Designing a minibinder against a bacterial hemoglobin

A phenylalanine on a helix of Permianibacter aggregans hemoglobin is the landmark of the site explored here with a 67-residue minibinder.

Target sequence: MTNACAATGNVLAEKLGRERVARIVHHFYARVREHPRLKVPFLQHVQDWPQHEAIISHFWWVMLGGEKYLDYRYALPSKHHEAGFTPELLQDWLALFNSTLADFLDDEDRAAWMVHAERIGQSLMHFHHHPPSALLLGNLAKEL

Starting binder: LRYLFRLLRKVKNREEMEEALEAMEEAAREKGMSEEDIKEIIKIIKSQKDFEDMKTMMMIFLYTVLN

This is the structural model for those sequences.
């Protein structure tokens, strides 16, 4: 169809576009709600799924190289991240996300996005283990 | 804040990371973060074995804390 992404090079966000990023995120969270293990912490913490999905769509847009378009400020919770994020849940999350991406993207774009997701997962596990800033990252981990 | 995202995206190696870290520290001070919190975040970021993991953690920090 279009080869217009040559000028932007390796900026995956611009190749995909905001609408496609948001659509993928929407379908991912639909699958999260059906997943036997992942649904548990998300149903406990997510009250407004359209708002949650809008925030996470923006997060991924920025992580994939897109220019921010929301003045989103995380409300810092007064409580520490609770035990609900484990290596086992991270693996479930990554597997579900990978399969979701495979349904919407070719292998090259899927793999490129999954590199970011795997790195973010590792970073969240590290921050969860080293808590002086865990409140901020713990909030993000609950939403992802 | 767009400046910091753009600066961080341009960093290619650990040597270039120091400029981005200094800019991030300054932005964190402007947002009111304590020196102790800033030191701990920097320590965690620098502890990453892989440069791309460092970069990812800095992006997460920028997005969640300084955005």
């Amino acid at each position: 169809m279009t080869n217009a992404c040559a000028a932007t090079g390796n900026v995956l966000a611009e190749k995909l576009g905001r609408e496609r990023v948001a659509r993928i995120v929407h379908h991912f969270y639909a699958r999260v709600r059906e997943h036997p293990r992942l649904k548990v912490p998300f149903l406990q913490h997510v009250q407004d799924w359209p708002q949650h999905e809008a925030i996470i769509s923006h997060f991924w847009w920025v992580m994939l190289g897109g220019e921010k378009y929301l003045d989103y400020r995380y409300a810092l919770p007064s409580k520490h991240h609770e035990a609900g994020f484990t290596p086992e849940l991270l693996q479930d999350w990554l597997a579900l996300f990978n399969s979701t991406l495979a349904d919407f993207l070719d292998d090259e774009d899927r793999a490129a996005w999954m590199v970011h997701a795997e790195r973010i997962g590792q970073s969240l596990m590290h921050f969860h283990h080293h808590p002086p800033s865990a409140l901020l990252l713990g909030n993000l981990a609950k939403e992802l | 804040l767009r400046y910091l995202f753009r600066l961080l995206r341009k960093v290619k190696n650990r040597e270039e990371m120091e400029e981005a870290l200094e800019a991030m520290e300054e932005a964190a001070r402007e947002k009111g973060m304590s020196e102790e919190d800033i030191k701990e975040i920097i320590k965690i970021i620098k502890s990453q074995k892989d440069f791309e993991d460092m970069k990812t953690m800095m992006m997460i920090f920028l997005y969640t804390v300084l955005n």

All structures and binding outcomes are computed, and none has been measured. Each variant makes substitutions in the parent sequence, the best binder so far, and is compared with it. The starting binder cannot be placed reliably on the target.

1. Problem: With no dependable contacts to go on, what does E52L/M59I do in the binder's fourth helix? Solution: It is predicted to be damaging. The variant also lacks a reliable placement, which makes such comparisons tentative, and the parent sequence stays.

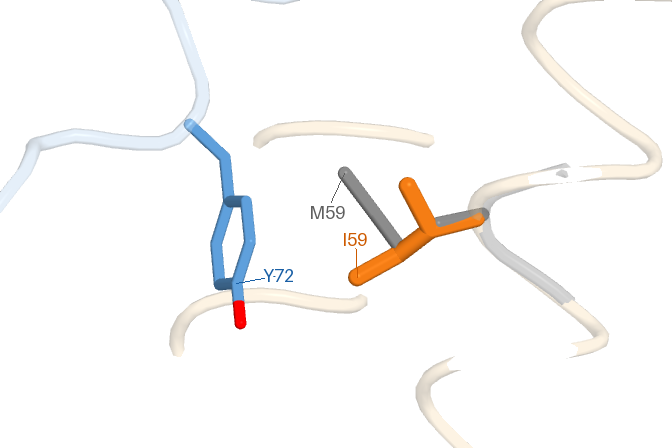
M59I with target Y72, the old binder overlaid on the new pose (old side chain gray, new orange, target blue). Each close-up shows one of several predicted models, with close polar atoms joined by dashes; the description keeps to bonds found in a majority of the models.

2. Problem: What if E52M/Y63F strips a charge and a hydroxyl from that helix? Solution: This is predicted to be damaging and is dropped. Docking remains too uncertain to say why.

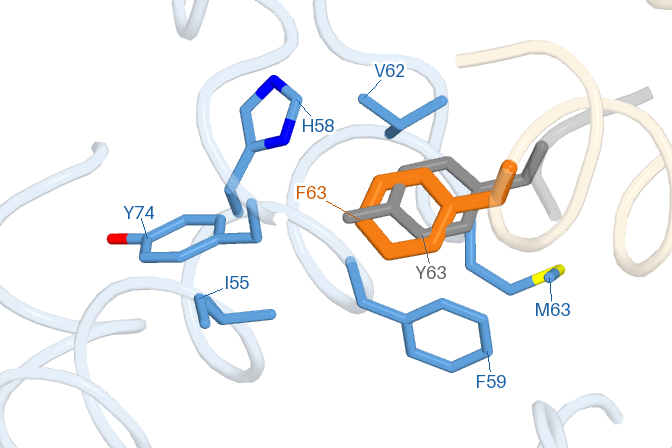
Y63F with target H58, F59, V62 and M63.

3. Problem: How does F5I/E40L fare, putting aliphatic side chains in the first and third helices? Solution: The pair is predicted to be damaging, again without a trustworthy pose, and is discarded.

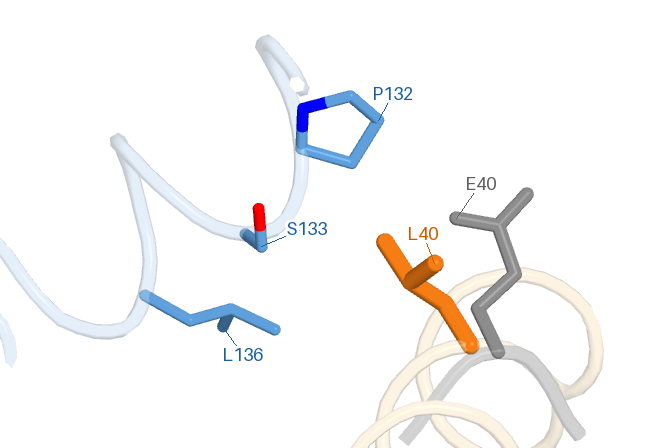
E40L with target P132, S133 and L136.

4. Problem: What comes of D53Y/N67H, adding rings to the fourth helix and the binder's tail? Solution: Predicted to be damaging, it is set aside with its position unresolved.

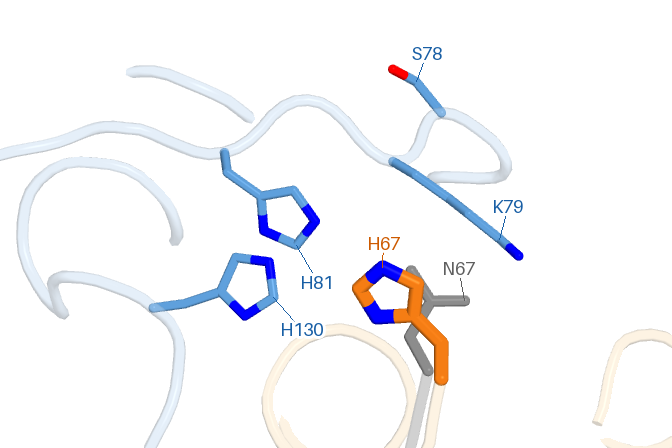
N67H with target S78, K79, H81 and H130, the old binder overlaid on the new pose.

5. Problem: What happens when D53N/I60D moves a negative charge along the fourth helix? Solution: The move is predicted to be damaging and is not kept. No credible contacts explain it.

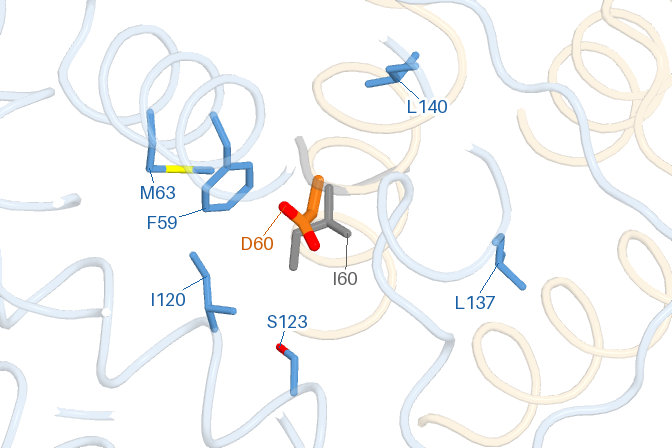
I60D with target F59, M63, I120 and L140.

6. Problem: How does a broader change to that helix, E52L/M59F/Y63F/T64H, compare? Solution: It is predicted to be damaging and leaves the pose in doubt. The starting binder remains the parent sequence.

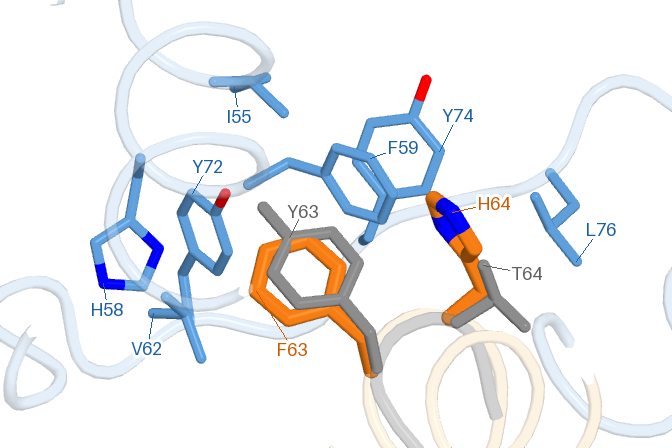
Y63F/T64H with target H58, F59, V62 and Y74.

7. Problem: What does R2N/T64Y do, changing residues without established partners near both ends of the binder? Solution: It is predicted to be advantageous and becomes the parent sequence. A credible pose appears, with binder N2 hydrogen bonding to the backbone of target K68 and binder Y64 lying against target F59 and Y74. The new ring plausibly anchors the helix, though either substitution could be responsible.

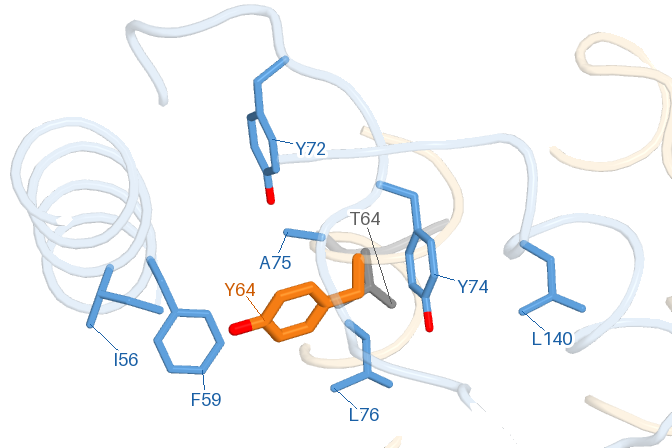
T64Y with target F59, Y72 and Y74.

8. Problem: Binder D37, in the third helix, grazes target L135, while binder E52 rests against target R119. What does D37N/E52R do? Solution: It is predicted to be tolerated, with no gain, so the parent sequence stays. Binder N37 has no lasting partner, and R52 still touches target R119 despite their like charges. Perhaps flexible side chains soften the repulsion.

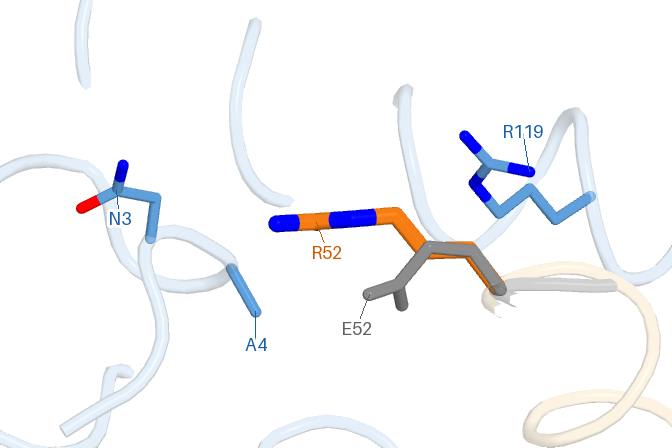
E52R with target N3, A4 and R119.

9. Problem: Binder F5 touches target V62 and K68. Binder Y63 lies along target H58, F59, V62 and M63, hydrogen bonding to H58 and nearby backbone. What follows when F5Y/D37L/Y63Q/Y64F changes these along with D37 and Y64? Solution: The set is predicted to be tolerated but is not adopted. Binder Y5 keeps the same partners, L37 finds none, and Q63 retains target F59 and V62. Binder F64 meets target F59, Y74, L140, E143 and L144, suggesting that rings matter more than hydroxyls here.

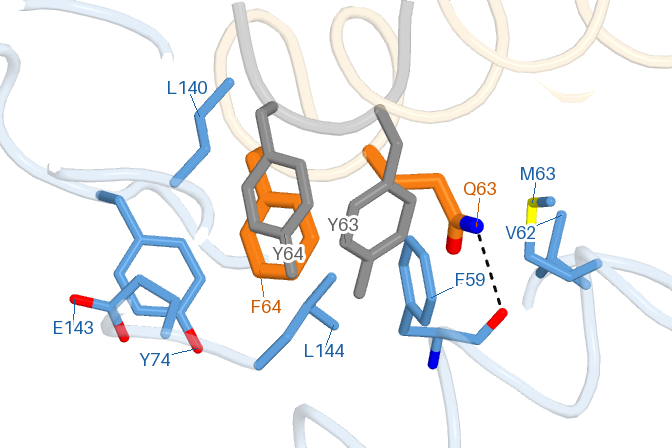
Y63Q/Y64F with target F59, V62, Y74 and L140.

10. Problem: Binder V65 has no steady partner, unlike the well-connected Y63. How does Y63I/V65F fare? Solution: Predicted to be tolerated, it leaves the parent sequence in place. Binder F65 reaches target Y74, A75, L76 and L140, while I63 keeps F59 and V62. Hydrogen bonds lost at binder positions 2, 9 and 63 may cancel the added packing.

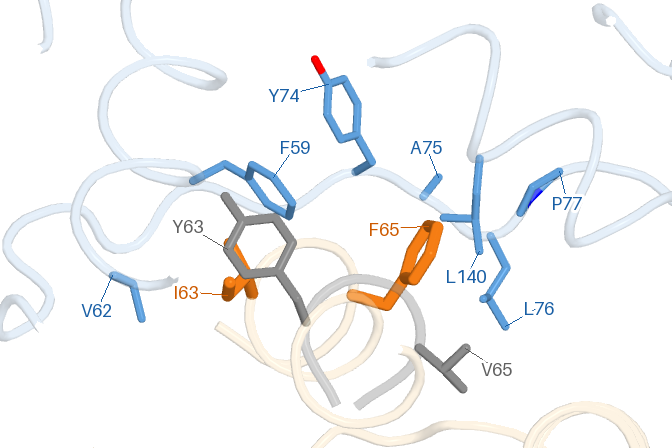
Y63I/V65F with target F59, V62, Y74 and L76.

11. Problem: Binder F5 leans on target V62 and K68, and binder M33, in a loop, brushes target L135. What does F5Q/M33I do? Solution: It is predicted to be damaging and is dropped. The pose becomes unreliable again. Polar glutamine may be a poor cover for target V62, although M33I could contribute.

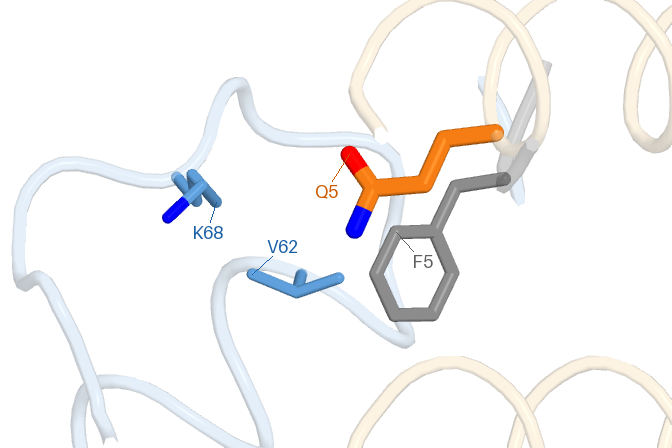
F5Q with target V62 and K68.

12. Problem: Binder D53 skims target R119 and S123, and binder M59 touches target M63. What happens when D53Q/M59T/Y63L/V65Y changes these and revisits positions 63 and 65? Solution: The combination is predicted to be advantageous and is carried forward. Binder Q53 hydrogen bonds to target S123 and the R119 backbone, T59 keeps target M63, and L63 covers target F59 and V62. Binder Y65 meets target L76 and L136, bonding to the latter's backbone, and binder E52 gains a salt bridge to R119. Longer polar reach at 53 and 65 may help, but neither is tested alone.

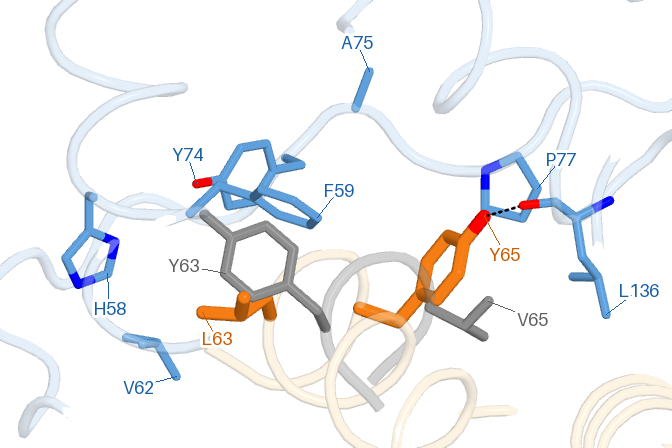
Y63L/V65Y with target F59, V62, Y74 and L136.

13. Problem: Binder Y3 has no regular partner, while I44, in the third helix, contacts target F127 and L136. What is the effect of Y3W/I44A? Solution: It is predicted to be advantageous and is kept. Binder W3 stays unengaged, A44 retains only target F127, and binder S47 gains a hydrogen bond to target H126. Alanine may let the helix settle closer, though the contacts explain little.

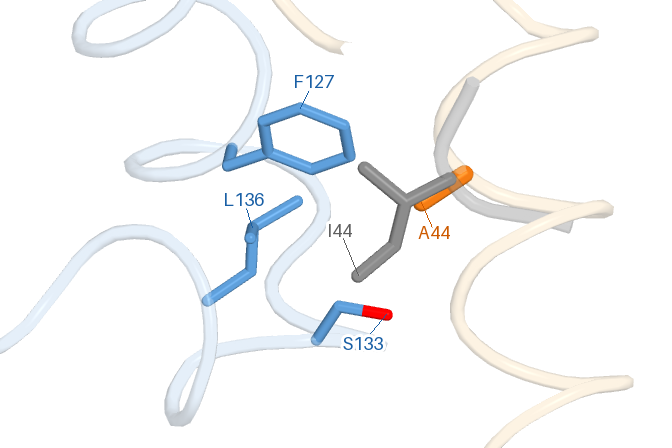
I44A with target F127, S133 and L136.

14. Problem: Binder Q48, in a loop, bonds to target S123 and touches F127, while binder I60 contacts target F59 and L140. How does Q48F/I60T compare? Solution: Predicted to be advantageous, it becomes the parent sequence. Binder F48 spreads across target S123, H126 and F127, and T60 keeps isoleucine's partners. Broader aromatic packing may outweigh the lost hydrogen bond.

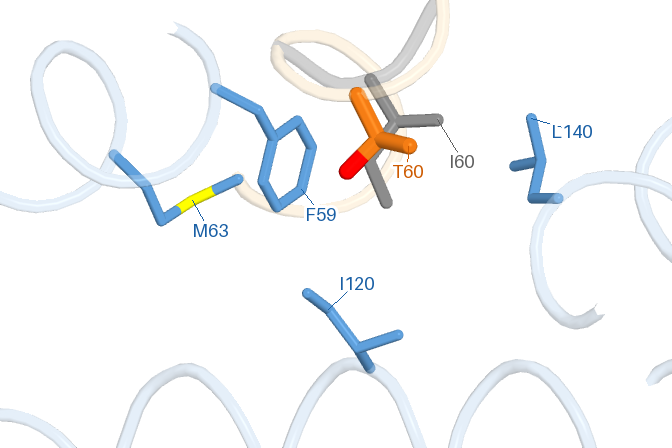
I60T with target F59, M63, I120 and L140.

15. Problem: Binder F5 still sits against target V62 and K68. Binder Y64 now touches target F59, Y74, L140, E143 and L144. What does F5M/Y64W do? Solution: It is predicted to be severely damaging and is discarded. Binder M5 only grazes target V62. Binder W64 keeps target F59 and Y74 and gains I56, but loses L140, E143 and L144. The missing ring at 5, the bulkier ring at 64, or both may be to blame.

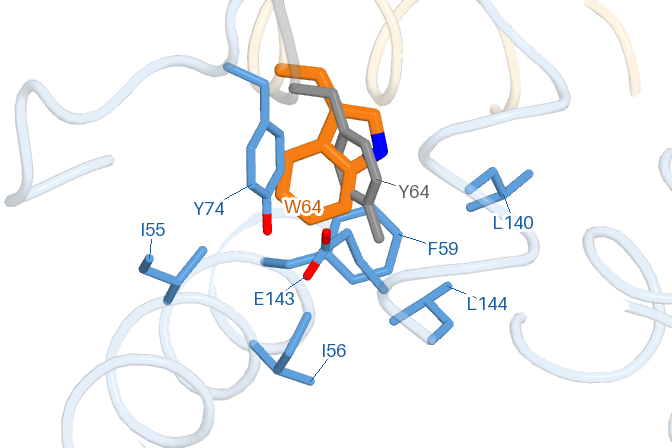
Y64W with target I56, F59, Y74 and L140.

16. Problem: In the binder's second helix, E15 has no partner and K31 skims target R73. Binder D37 now brushes target L76 and K79, and binder M57 touches target S123. What comes of E15R/K31R/D37L/M57L? Solution: The set is predicted to be advantageous and is kept. Binder R15 stays free, and R31 touches the like-charged target R73. Binder L37 meets target L76 and L136, and L57 meets target F127 and L137. Hydrophobic packing probably helps, although D37L found no partner in variant 9, so its value may depend on its neighbours.

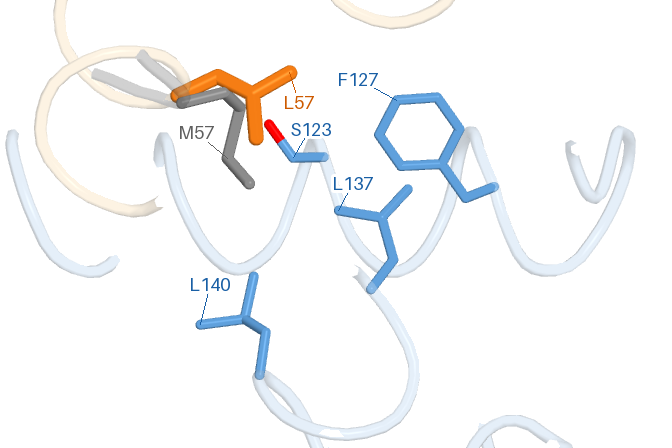
M57L with target S123, F127, L137 and L140.

Variant 16 is the best overall, with a confidently modelled interface and far better predicted binding than the start.

Final binder: LNWLFRLLRKVKNRREMEEALEAMEEAARERGMSEELIKEIIKAIKSFKDFEQMKTLMTTFLLYYLN

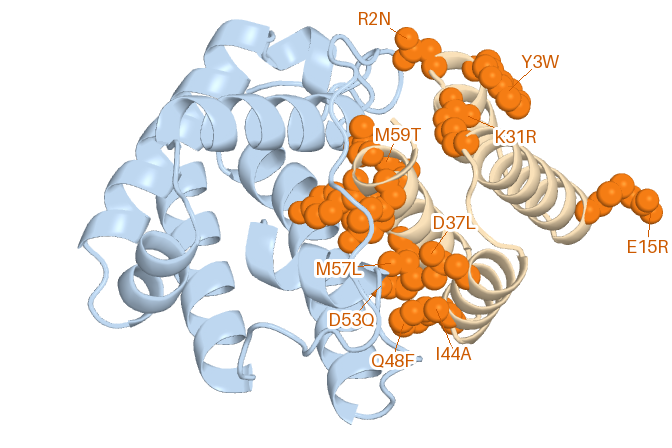
The final complex, with the target pale blue, the binder pale orange and side chains differing from the start as orange spheres.

The predictions favor a fourth helix that carries the interface: tyrosine at binder 64 against target F59, Y74 and L140, and tyrosine at 65 against target L76 and L136. Around these, they favor leucines at binder 37, 57 and 63, threonines at 59 and 60, alanine at 44, and phenylalanine at 48 over target H126 and F127. Binder E52 and Q53 supply polar partners for target R119 and S123, while N2 and an aromatic ring at 5 hold the target's V62 to K68 stretch.

The predictions disfavor losing that ring, placing tryptophan at binder 64 and, more tentatively, placing aspartate at 60. Every substitution arrives with others, so these preferences remain inferences.